Q: A helix tyrosine sits beside the strand where a 70-residue minibinder docks on its target, a bacterial type IV restriction endonuclease Mrr domain-containing protein. The sequences are these.

Target, possibly a single domain: MGEQARKIGEKLEGFGEKLFRGFGWNELGRDIEIKCERKSSHDKKTHGLDLLMNFDNPYLGRKQGIIIECKNRKMQSITLSEINHWVSELINSIECASSAIELDKIELGDCNLCTGLLLIHANDQFDKKKFYGYLKSINIKSRRSAINIFIAGNDMIDKWNSLLNKLQNDYNDGFKFIYPSIEGSNMKEGNFITINQLYSKYIFAQDYVQVDCTNDGKLYKMPKKRKILISFDEISINSFKYIWSMFKYYQLQDAAELVFIFYPQRKDDGSFIKNNFISTLSNIQHPIDEDIRQKIKIDYIDNRNLSPVDIGRI

Starting binder: DEVSGVVISLFYDDDDDANVVVIFIKEGNGWEPKIRKEKKGKIKKETKRIDQKKQFKLINNPKLLKKFVS

This is the structural model for those sequences.
């Protein structure tokens, strides 16, 4: 691996750290080298960890550690064979990380280190169809270890960067992610995104708006909850119906404002949302009433260019 | 119909003494699990498509995932 390829990889690591720190994750370390404890099966002396981060996972009841590997290559170098290799190497690193003495000097806490994230960035023209064609054909050896590997290409990285920029610019003070309950009615909230939410088409959140209130005369502003649904789903009548059904299912409509944030990708998506979202909700079996309709705000995430040479982004 | 995400889960199934790989492929609003259970070289075929909520349950709960692949 040449000096130029190493410097390119370090830029993606730095971007990844800033991105996930913006989403509330904690950086535990970068460019960590650990000894391989399984030399015969891993065929290595050491494993390099590009980025190690964690966050409190509300679904696990403990900290979730994530080993993040960053691959910044030309698209022609991103092949099925290389992806299989990178996934296998990340799994090998995770297997050795759980007992790595080199991590003792890092304040891990009670941290589950069973999760990897493979960031694959084409530094020229990203071919989304080819990339996902490779991912559908991933073939790796099974292991005895319990491990999850998440894989993200340019399209997901750009989506996450666009979301973070939107939230940092337009949503602040009191903004929290809402974590839908898997089994119960009570939903937890927090200042961090989960890895599961990053792979979801829908993200719930809330913040506060100041509302003028009168009590025994003219007094003061009172903070009222605003409920937020972020959708990365296709822009269609069916997705609008599903969005509203989910919003009701999680009982989010009892708020001062209801904000629906969309991620338009096609030229006509913005006008389609403007013309059809509220009208769809007014024409379903149990249509919204005027009180709810007046609470609805529509917002949009603009695409953000990750790099000057990345022309595969919207 | 377009693939938009991939998550790979590995675990050991002690009931079958088998190493298991599940590759979750996201298409549309659902996930299609491709299951490979290695029990003395045998390979088990993928199962039916599941929704997002179920996929999140499975990757966060190894006991549920074990039952799912059984």
């Amino acid at each position: 691996m040449g000096e130029q390829a190493r410097k390119i990889g370090e830029k993606l690591e730095g971007f990844g750290e800033k991105l996930f720190r913006g989403f509330g994750w904690n950086e535990l370390g970068r460019d960590i080298e650990i000894k391989c404890e399984r030399k015969s099966s891993h065929d290595k002396k050491t494993h390099g960890l590009d980025l190690l981060m964690n966050f409190d996972n509300p679904y696990l009841g403990r900290k979730q550690g994530i080993i993040i590997e960053c691959k910044n290559r030309k698209m022609q170098s991103i092949t099925l064979s290389e992806i299989n290799h990178w996934v296998s190497e990340l799994i090998n690193s995770i297997e050795c990380a759980s007992s790595a003495i080199e991590l003792d000097k890092i304040e891990l806490g009670d941290c589950n280190l069973c999760t990897g994230l493979l960031l694959i960035h084409a530094n020229d023209q990203f071919d989304k169809k080819k990339f996902y064609g490779y991912l559908k054909s991933i073939n790796i050896k099974s292991r005895r270890s319990a491990i999850n590997i998440f894989i993200a290409g340019n399209d997901m990285i750009d989506k996450w960067n666009s979301l973070l920029n939107k939230l940092q610019n337009d949503y602040n003070d009191g903004f929290k992610f809402i974590y839908p309950s898997i089994e119960g009615s009570n939903m937890k909230e927090g200042n961090f995104i989960t890895i599961n939410q990053l792979y979801s088409k829908y993200i719930f959140a809330q913040d506060y708006v100041q509302v003028d209130c009168t009590n025994d005369g003219k007094l003061y502003k009172m903070p009222k909850k605003r409920k937020i649904l972020i959708s990365f789903d296709e822009i269609s009548i069916n997705s609008f119906k599903y969005i509203w059904s989910m919003f009701k299912y999680y009982q989010l409509q009892d708020a001062a404002e209801l904000v629906f944030i969309f991620y338009p990708q096609r030229k006509d998506d913005g006008s389609f949302i403007k013309n059809n979202f509220i009208s769809t909700l007014s024409n379903i079996q149990h249509p919204i009433d005027e009180d709810i309709r007046q609470k609805i705000k529509i917002d949009y995430i603009d695409n953000r260019n990750l790099s000057p040479v990345d022309i595969g982004r919207i | 119909d377009e693939v938009s995400g991939v998550v790979i889960s590995l675990f050991y199934d002690d009931d079958d003494d088998a190493n298991v790989v599940v590759i979750f492929i996201k298409e549309g609003n659902g996930w299609e699990p491709k299951i490979r259970k290695e029990k003395k070289g045998k390979i088990k075929k993928e199962t039916k498509r599941i929704d997002q909520k179920k996929q999140f349950k499975l990757i966060n709960n190894p006991k549920l995932l074990k039952k799912f692949v059984s």

How do they meet?

A: The binder's first strand pairs with target Ile147, Ile149 and Ile151, while its helix lies near that tyrosine, Tyr199. All structures and binding effects here are calculated, not measured.

Q: What does Lys26Gln/Lys53Gln do to the binder?

A: It is predicted to strengthen binding and becomes the parent, the base for further changes. Gln26, on the second strand, keeps the hydrogen bond to target Tyr199's backbone but stops packing against Lys201. Helix position 53 only grazes the target either way. Removing positive charge near Lys201 may help, though neither change is tested alone.

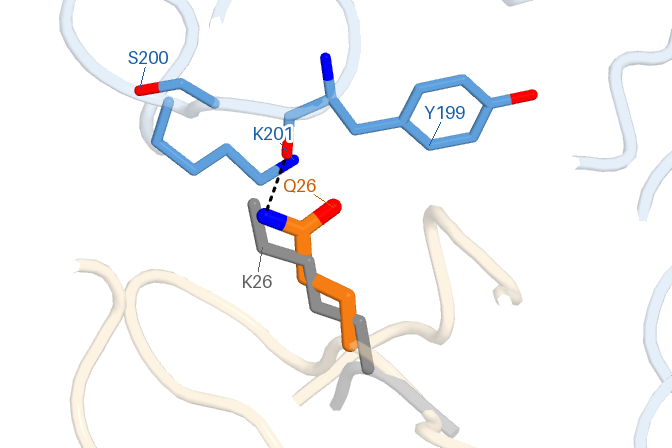
Lys26Gln beside target Tyr199, Ser200 and Lys201, with the old side chain gray, the new one orange and target residues blue. Dashes in these pictures mark polar contacts in a single prediction; only those that persist from model to model count as bonds in the text.

Q: And Val7Ile/Tyr12His, in the first strand?

A: That scores below the parent, which stays. Ile7 keeps target Phe150 and adds Tyr199, while His12, like the tyrosine, stacks and hydrogen-bonds with target Arg144. Binder Ser4 loses a hydrogen bond to Lys201, but the contacts offer no clear explanation.

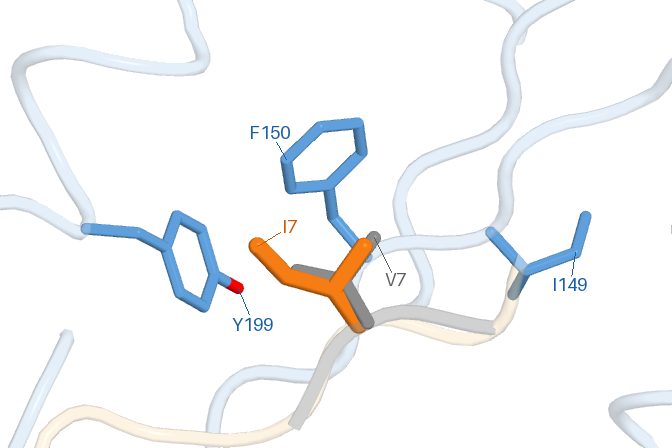
Val7Ile near target Ile149, Phe150 and Tyr199.

Q: What about Gln55Trp, on the helix?

A: It is predicted to boost binding and is carried forward. The glutamine has no lasting contact, whereas tryptophan lies against target Asn196, Tyr199 and Ser200. Its broad ring probably covers surface that was left unused, and this change stands alone, so it earns the credit.

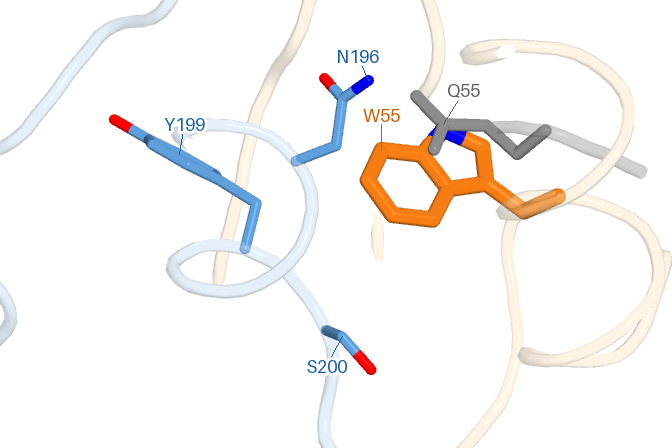
Gln55Trp with target Asn196, Tyr199 and Ser200.

Q: How does Val6Met/Val7Met fare?

A: It scores level with the parent and is not kept. Met6 preserves the backbone pairing with target Ile151 and reaches Ile138 as well as Leu135, but binder Ile8 loses Ile138. Met7 holds target Phe150 and trades Tyr199 for Asn148. The flexible side chains seem merely to redistribute the packing.

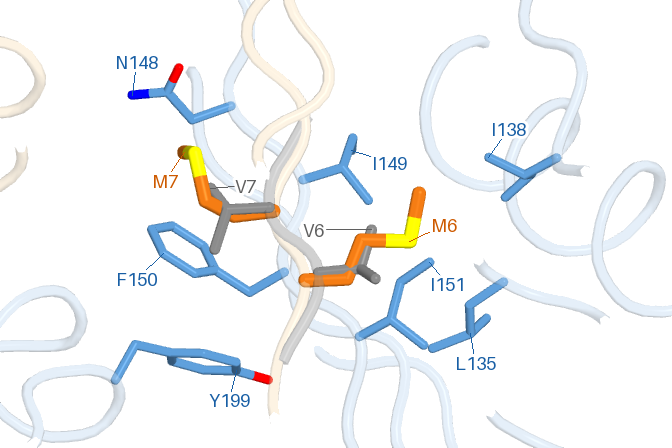
Val6Met/Val7Met among target Leu135, Ile138, Asn148, Phe150, Ile151 and Tyr199.

Q: What comes of Val6Ile/Lys39Glu/Phe56Ile/Asn60Gly?

A: The calculation disfavors it, so the parent remains. Ile6 keeps valine's contacts, and position 39 stays off the interface. On the helix, Ile56 gives up phenylalanine's packing with target Tyr59, Pro180 and Ile182, while Gly60 loses Tyr59 and the side-chain hydrogen bond to Asn196. That thinner coverage is the likely cost.

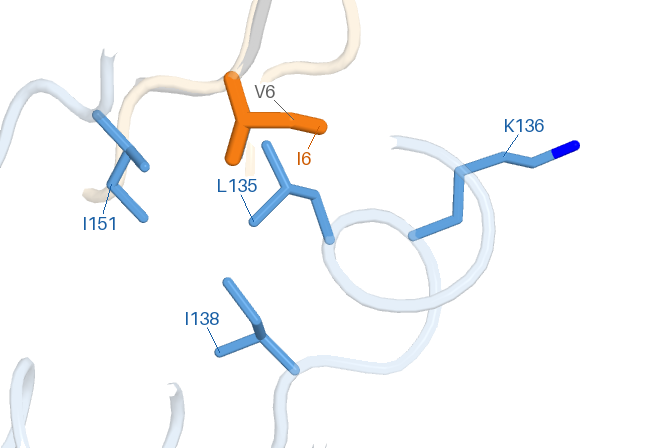
Val6Ile near target Leu135, Lys136, Ile138 and Ile151.

Q: Does Ile23Leu, on the second strand, matter?

A: Predicted binding is essentially unchanged, and isoleucine stays. It only brushes target Ile138, and leucine skims Leu135 and Lys136 too, without settling firmly against them.

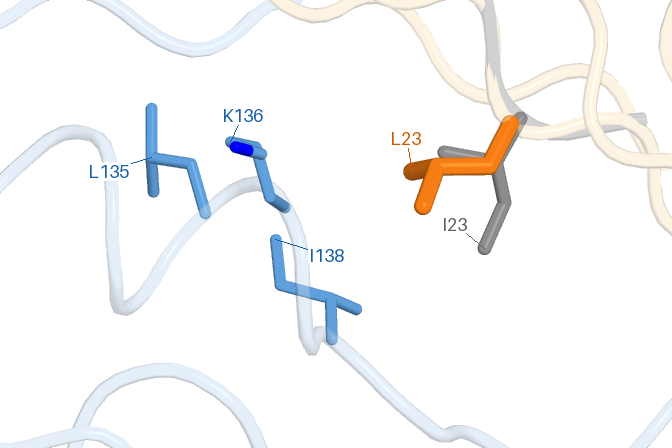
Ile23Leu beside target Leu135, Lys136 and Ile138.

Q: And Gly5Asn/Asp51Phe?

A: This is expected to be a much weaker binder and is discarded. Asn5 presses against target Met156 and Tyr199, where glycine made little contact, and neighboring Val6 loses its backbone pairing with target Ile151. Crowding may pry the strand loose. Phe51, in a loop, also forfeits aspartate's hydrogen bond to target Tyr242, so either change could be responsible.

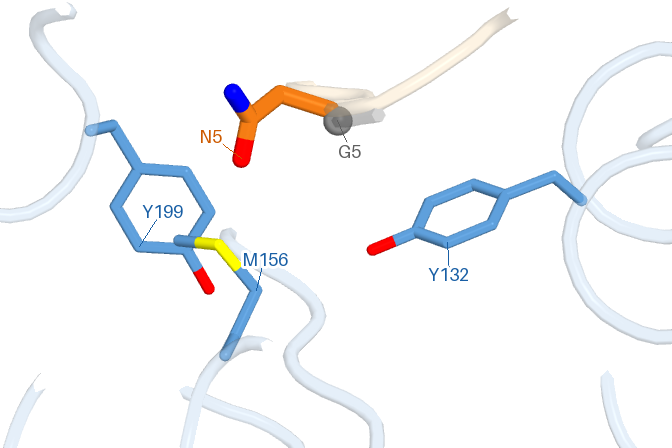
Gly5Asn with target Tyr132, Met156 and Tyr199.

Q: What does Glu32Asn, on the third strand, do?

A: It scores about the same as the parent, which is retained. Neither residue makes lasting contact with the target, so the charge here seems unimportant.

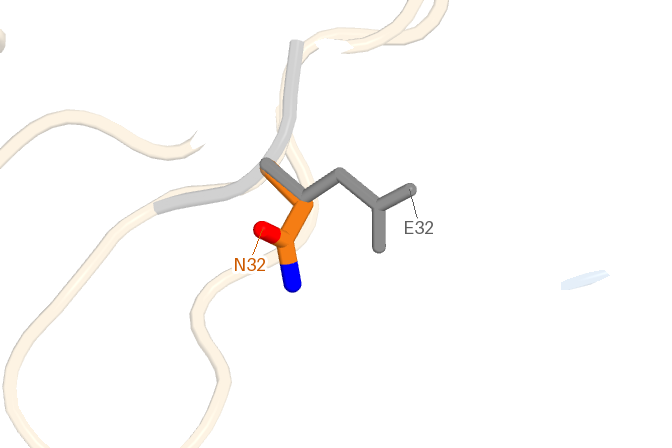
Glu32Asn, with no target residue close enough to draw.

Q: How about Asp13Leu/Asp16Leu/Asn29Ser/Gln52Glu?

A: The calculation favors it, making it the new parent. Positions 13 and 16 stay off the target, and loop position 29 remains at the fringe, near target Asp233. On the helix, Glu52 still packs against target Lys201 and Tyr202 but loses the hydrogen bond to Lys201's backbone. Its negative charge may suit that lysine, and binder Tyr12 regains a hydrogen bond to Arg144, but no single change can be credited.

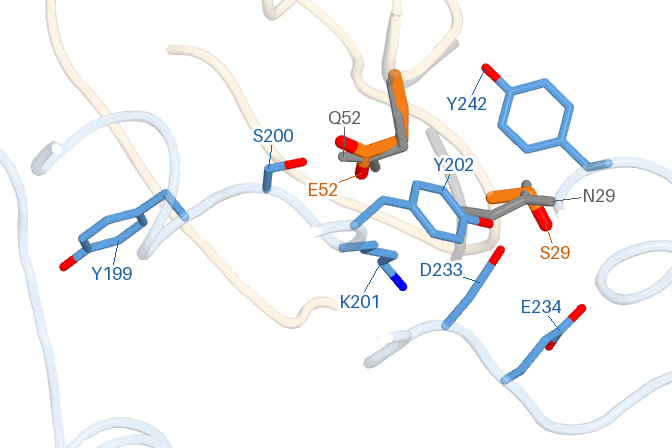
Gln52Glu and Asn29Ser near target Lys201, Tyr202, Asp233 and Glu234.

Q: What is the result of Glu2Ser/Tyr12Phe/Ser29Asp/Asn60Arg?

A: It is predicted to diminish binding and is dropped. Phe12 still lies against target Arg144 but has no hydroxyl to bond with it. Arg60 hydrogen-bonds to target Tyr59 and Pro180's backbone, abandoning Asn196. Positions 2 and 29 are peripheral, so the lost Arg144 and Asn196 bonds are plausible causes.

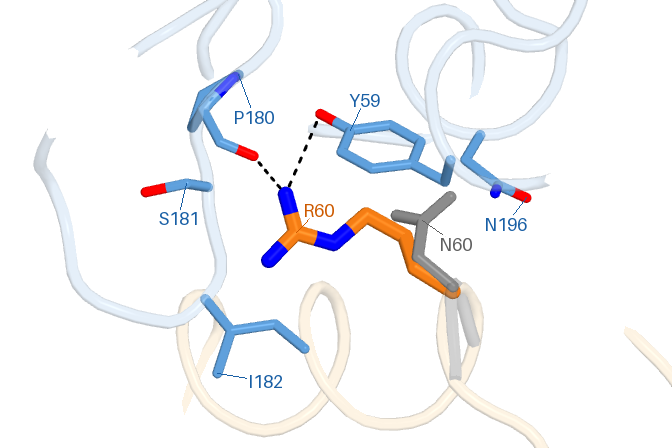
Asn60Arg among target Tyr59, Pro180, Ile182 and Asn196.

Q: And Ser4Gln, early in the first strand?

A: The calculation shows no preference, so serine stays. A backbone hydrogen bond to target Tyr132 gives way to a glutamine bond with Lys201, apparently an even exchange.

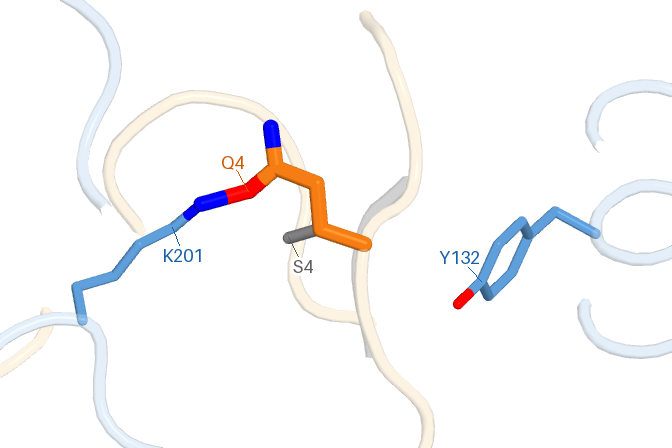
Ser4Gln with target Tyr132 and Lys201.

Q: What happens with Val6Ser/Leu10Asp/Ser29Tyr/Asn60Leu?

A: It scores far below the parent and is set aside. No reliable bound arrangement emerges, so the new contacts are unknown. In the parent, Val6 rests on target Leu135, Leu10 nestles against Ile91, Ile140 and Arg143, and Asn60 bonds to Asn196. Putting polar groups, especially a charged aspartate, against those nonpolar residues is probably costly.

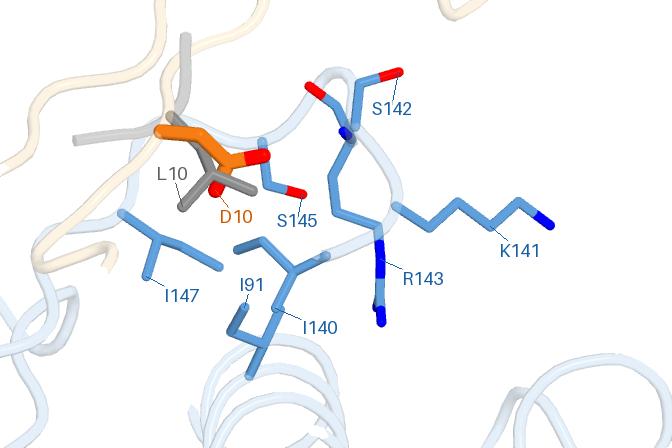
Leu10Asp, overlaid on the parent's pose, near target Ile91, Ile140, Arg143 and Ile147.

Q: What about Glu2Asp/Asp51Asn/Gln53Lys/Trp55Phe?

A: This is predicted to weaken binding, and the parent stands. Positions 2 and 51 lose only faint contacts. Gln53 hydrogen-bonds to target Tyr242 and Tyr250 in this parent, and lysine does neither. Phe55 loses tryptophan's hold on target Asn196, Tyr199 and Ser200, suggesting that a smaller ring cannot fill the role.

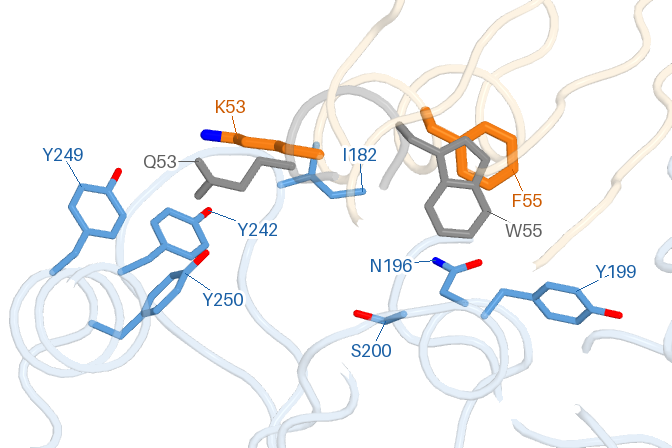
Gln53Lys/Trp55Phe near target Asn196, Tyr199, Ser200, Tyr242 and Tyr250.

Q: How does Asn19Asp/Lys57Val do?

A: It scores on a par with the parent and is not adopted. On the second strand, Asp19 swaps packing on target Arg143 for Ser142 and a salt bridge with Arg144, whose benefit water may offset. On the helix, Val57 contacts target Ile182 just as lysine does.

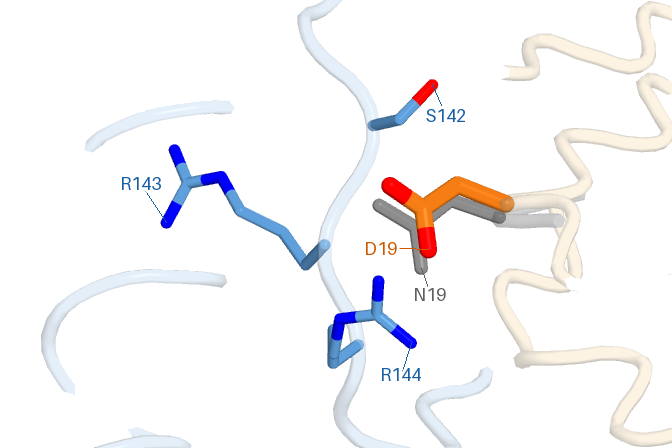
Asn19Asp beside target Ser142, Arg143 and Arg144.

Q: And Tyr12Trp/Asn60Tyr?

A: The calculation strongly disfavors it, so it is not kept. Trp12 spreads over target Arg144, Ser145 and Ala146 but loses the Arg144 hydrogen bond. Tyr60 keeps asparagine's partners and adds a bond to target Thr194. Elsewhere, binder Phe11, Gln53 and Trp55 lose contacts, so the added bulk may shift the fit, though the size of the drop is hard to explain.

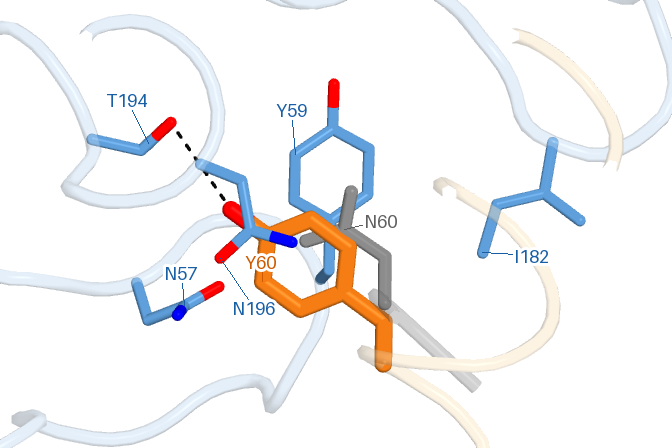
Asn60Tyr among target Tyr59, Ile182, Thr194 and Asn196.

Q: Which design is best overall?

A: The parent carrying Asp13Leu/Asp16Leu/Lys26Gln/Asn29Ser/Gln52Glu/Lys53Gln/Gln55Trp. It is expected to be a much stronger binder than the start, and its interface is confidently predicted.

Its sequence: DEVSGVVISLFYLDDLDANVVVIFIQEGSGWEPKIRKEKKGKIKKETKRIDEQKWFKLINNPKLLKKFVS

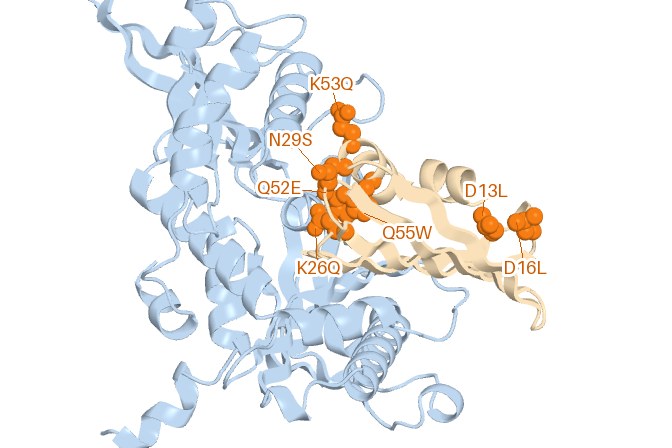
The whole final complex, with the target pale blue, the binder pale orange and side chains that differ from the start as orange spheres.

Q: What does this target want from a binder?

A: The predictions favor a strand paired with target Ile147, Ile149 and Ile151, carrying nonpolar side chains at binder positions 6, 7, 8 and 10. On the helix, they favor tryptophan at 55 against target Tyr199, the best-supported single change. Evidence from grouped changes points to glycine at 5, tyrosine at 12 for target Arg144, phenylalanine at 56 and asparagine at 60 for target Asn196. It also supports glutamine rather than lysine at 26 and 53, and glutamate at 52 beside target Lys201. Positions 4, 23 and 32 tolerate the substitutions tried.

The predictions argue against crowding the paired strand, making its nonpolar anchors polar, shrinking the helix's aromatic rings, or adding bulk at 12 and 60 together.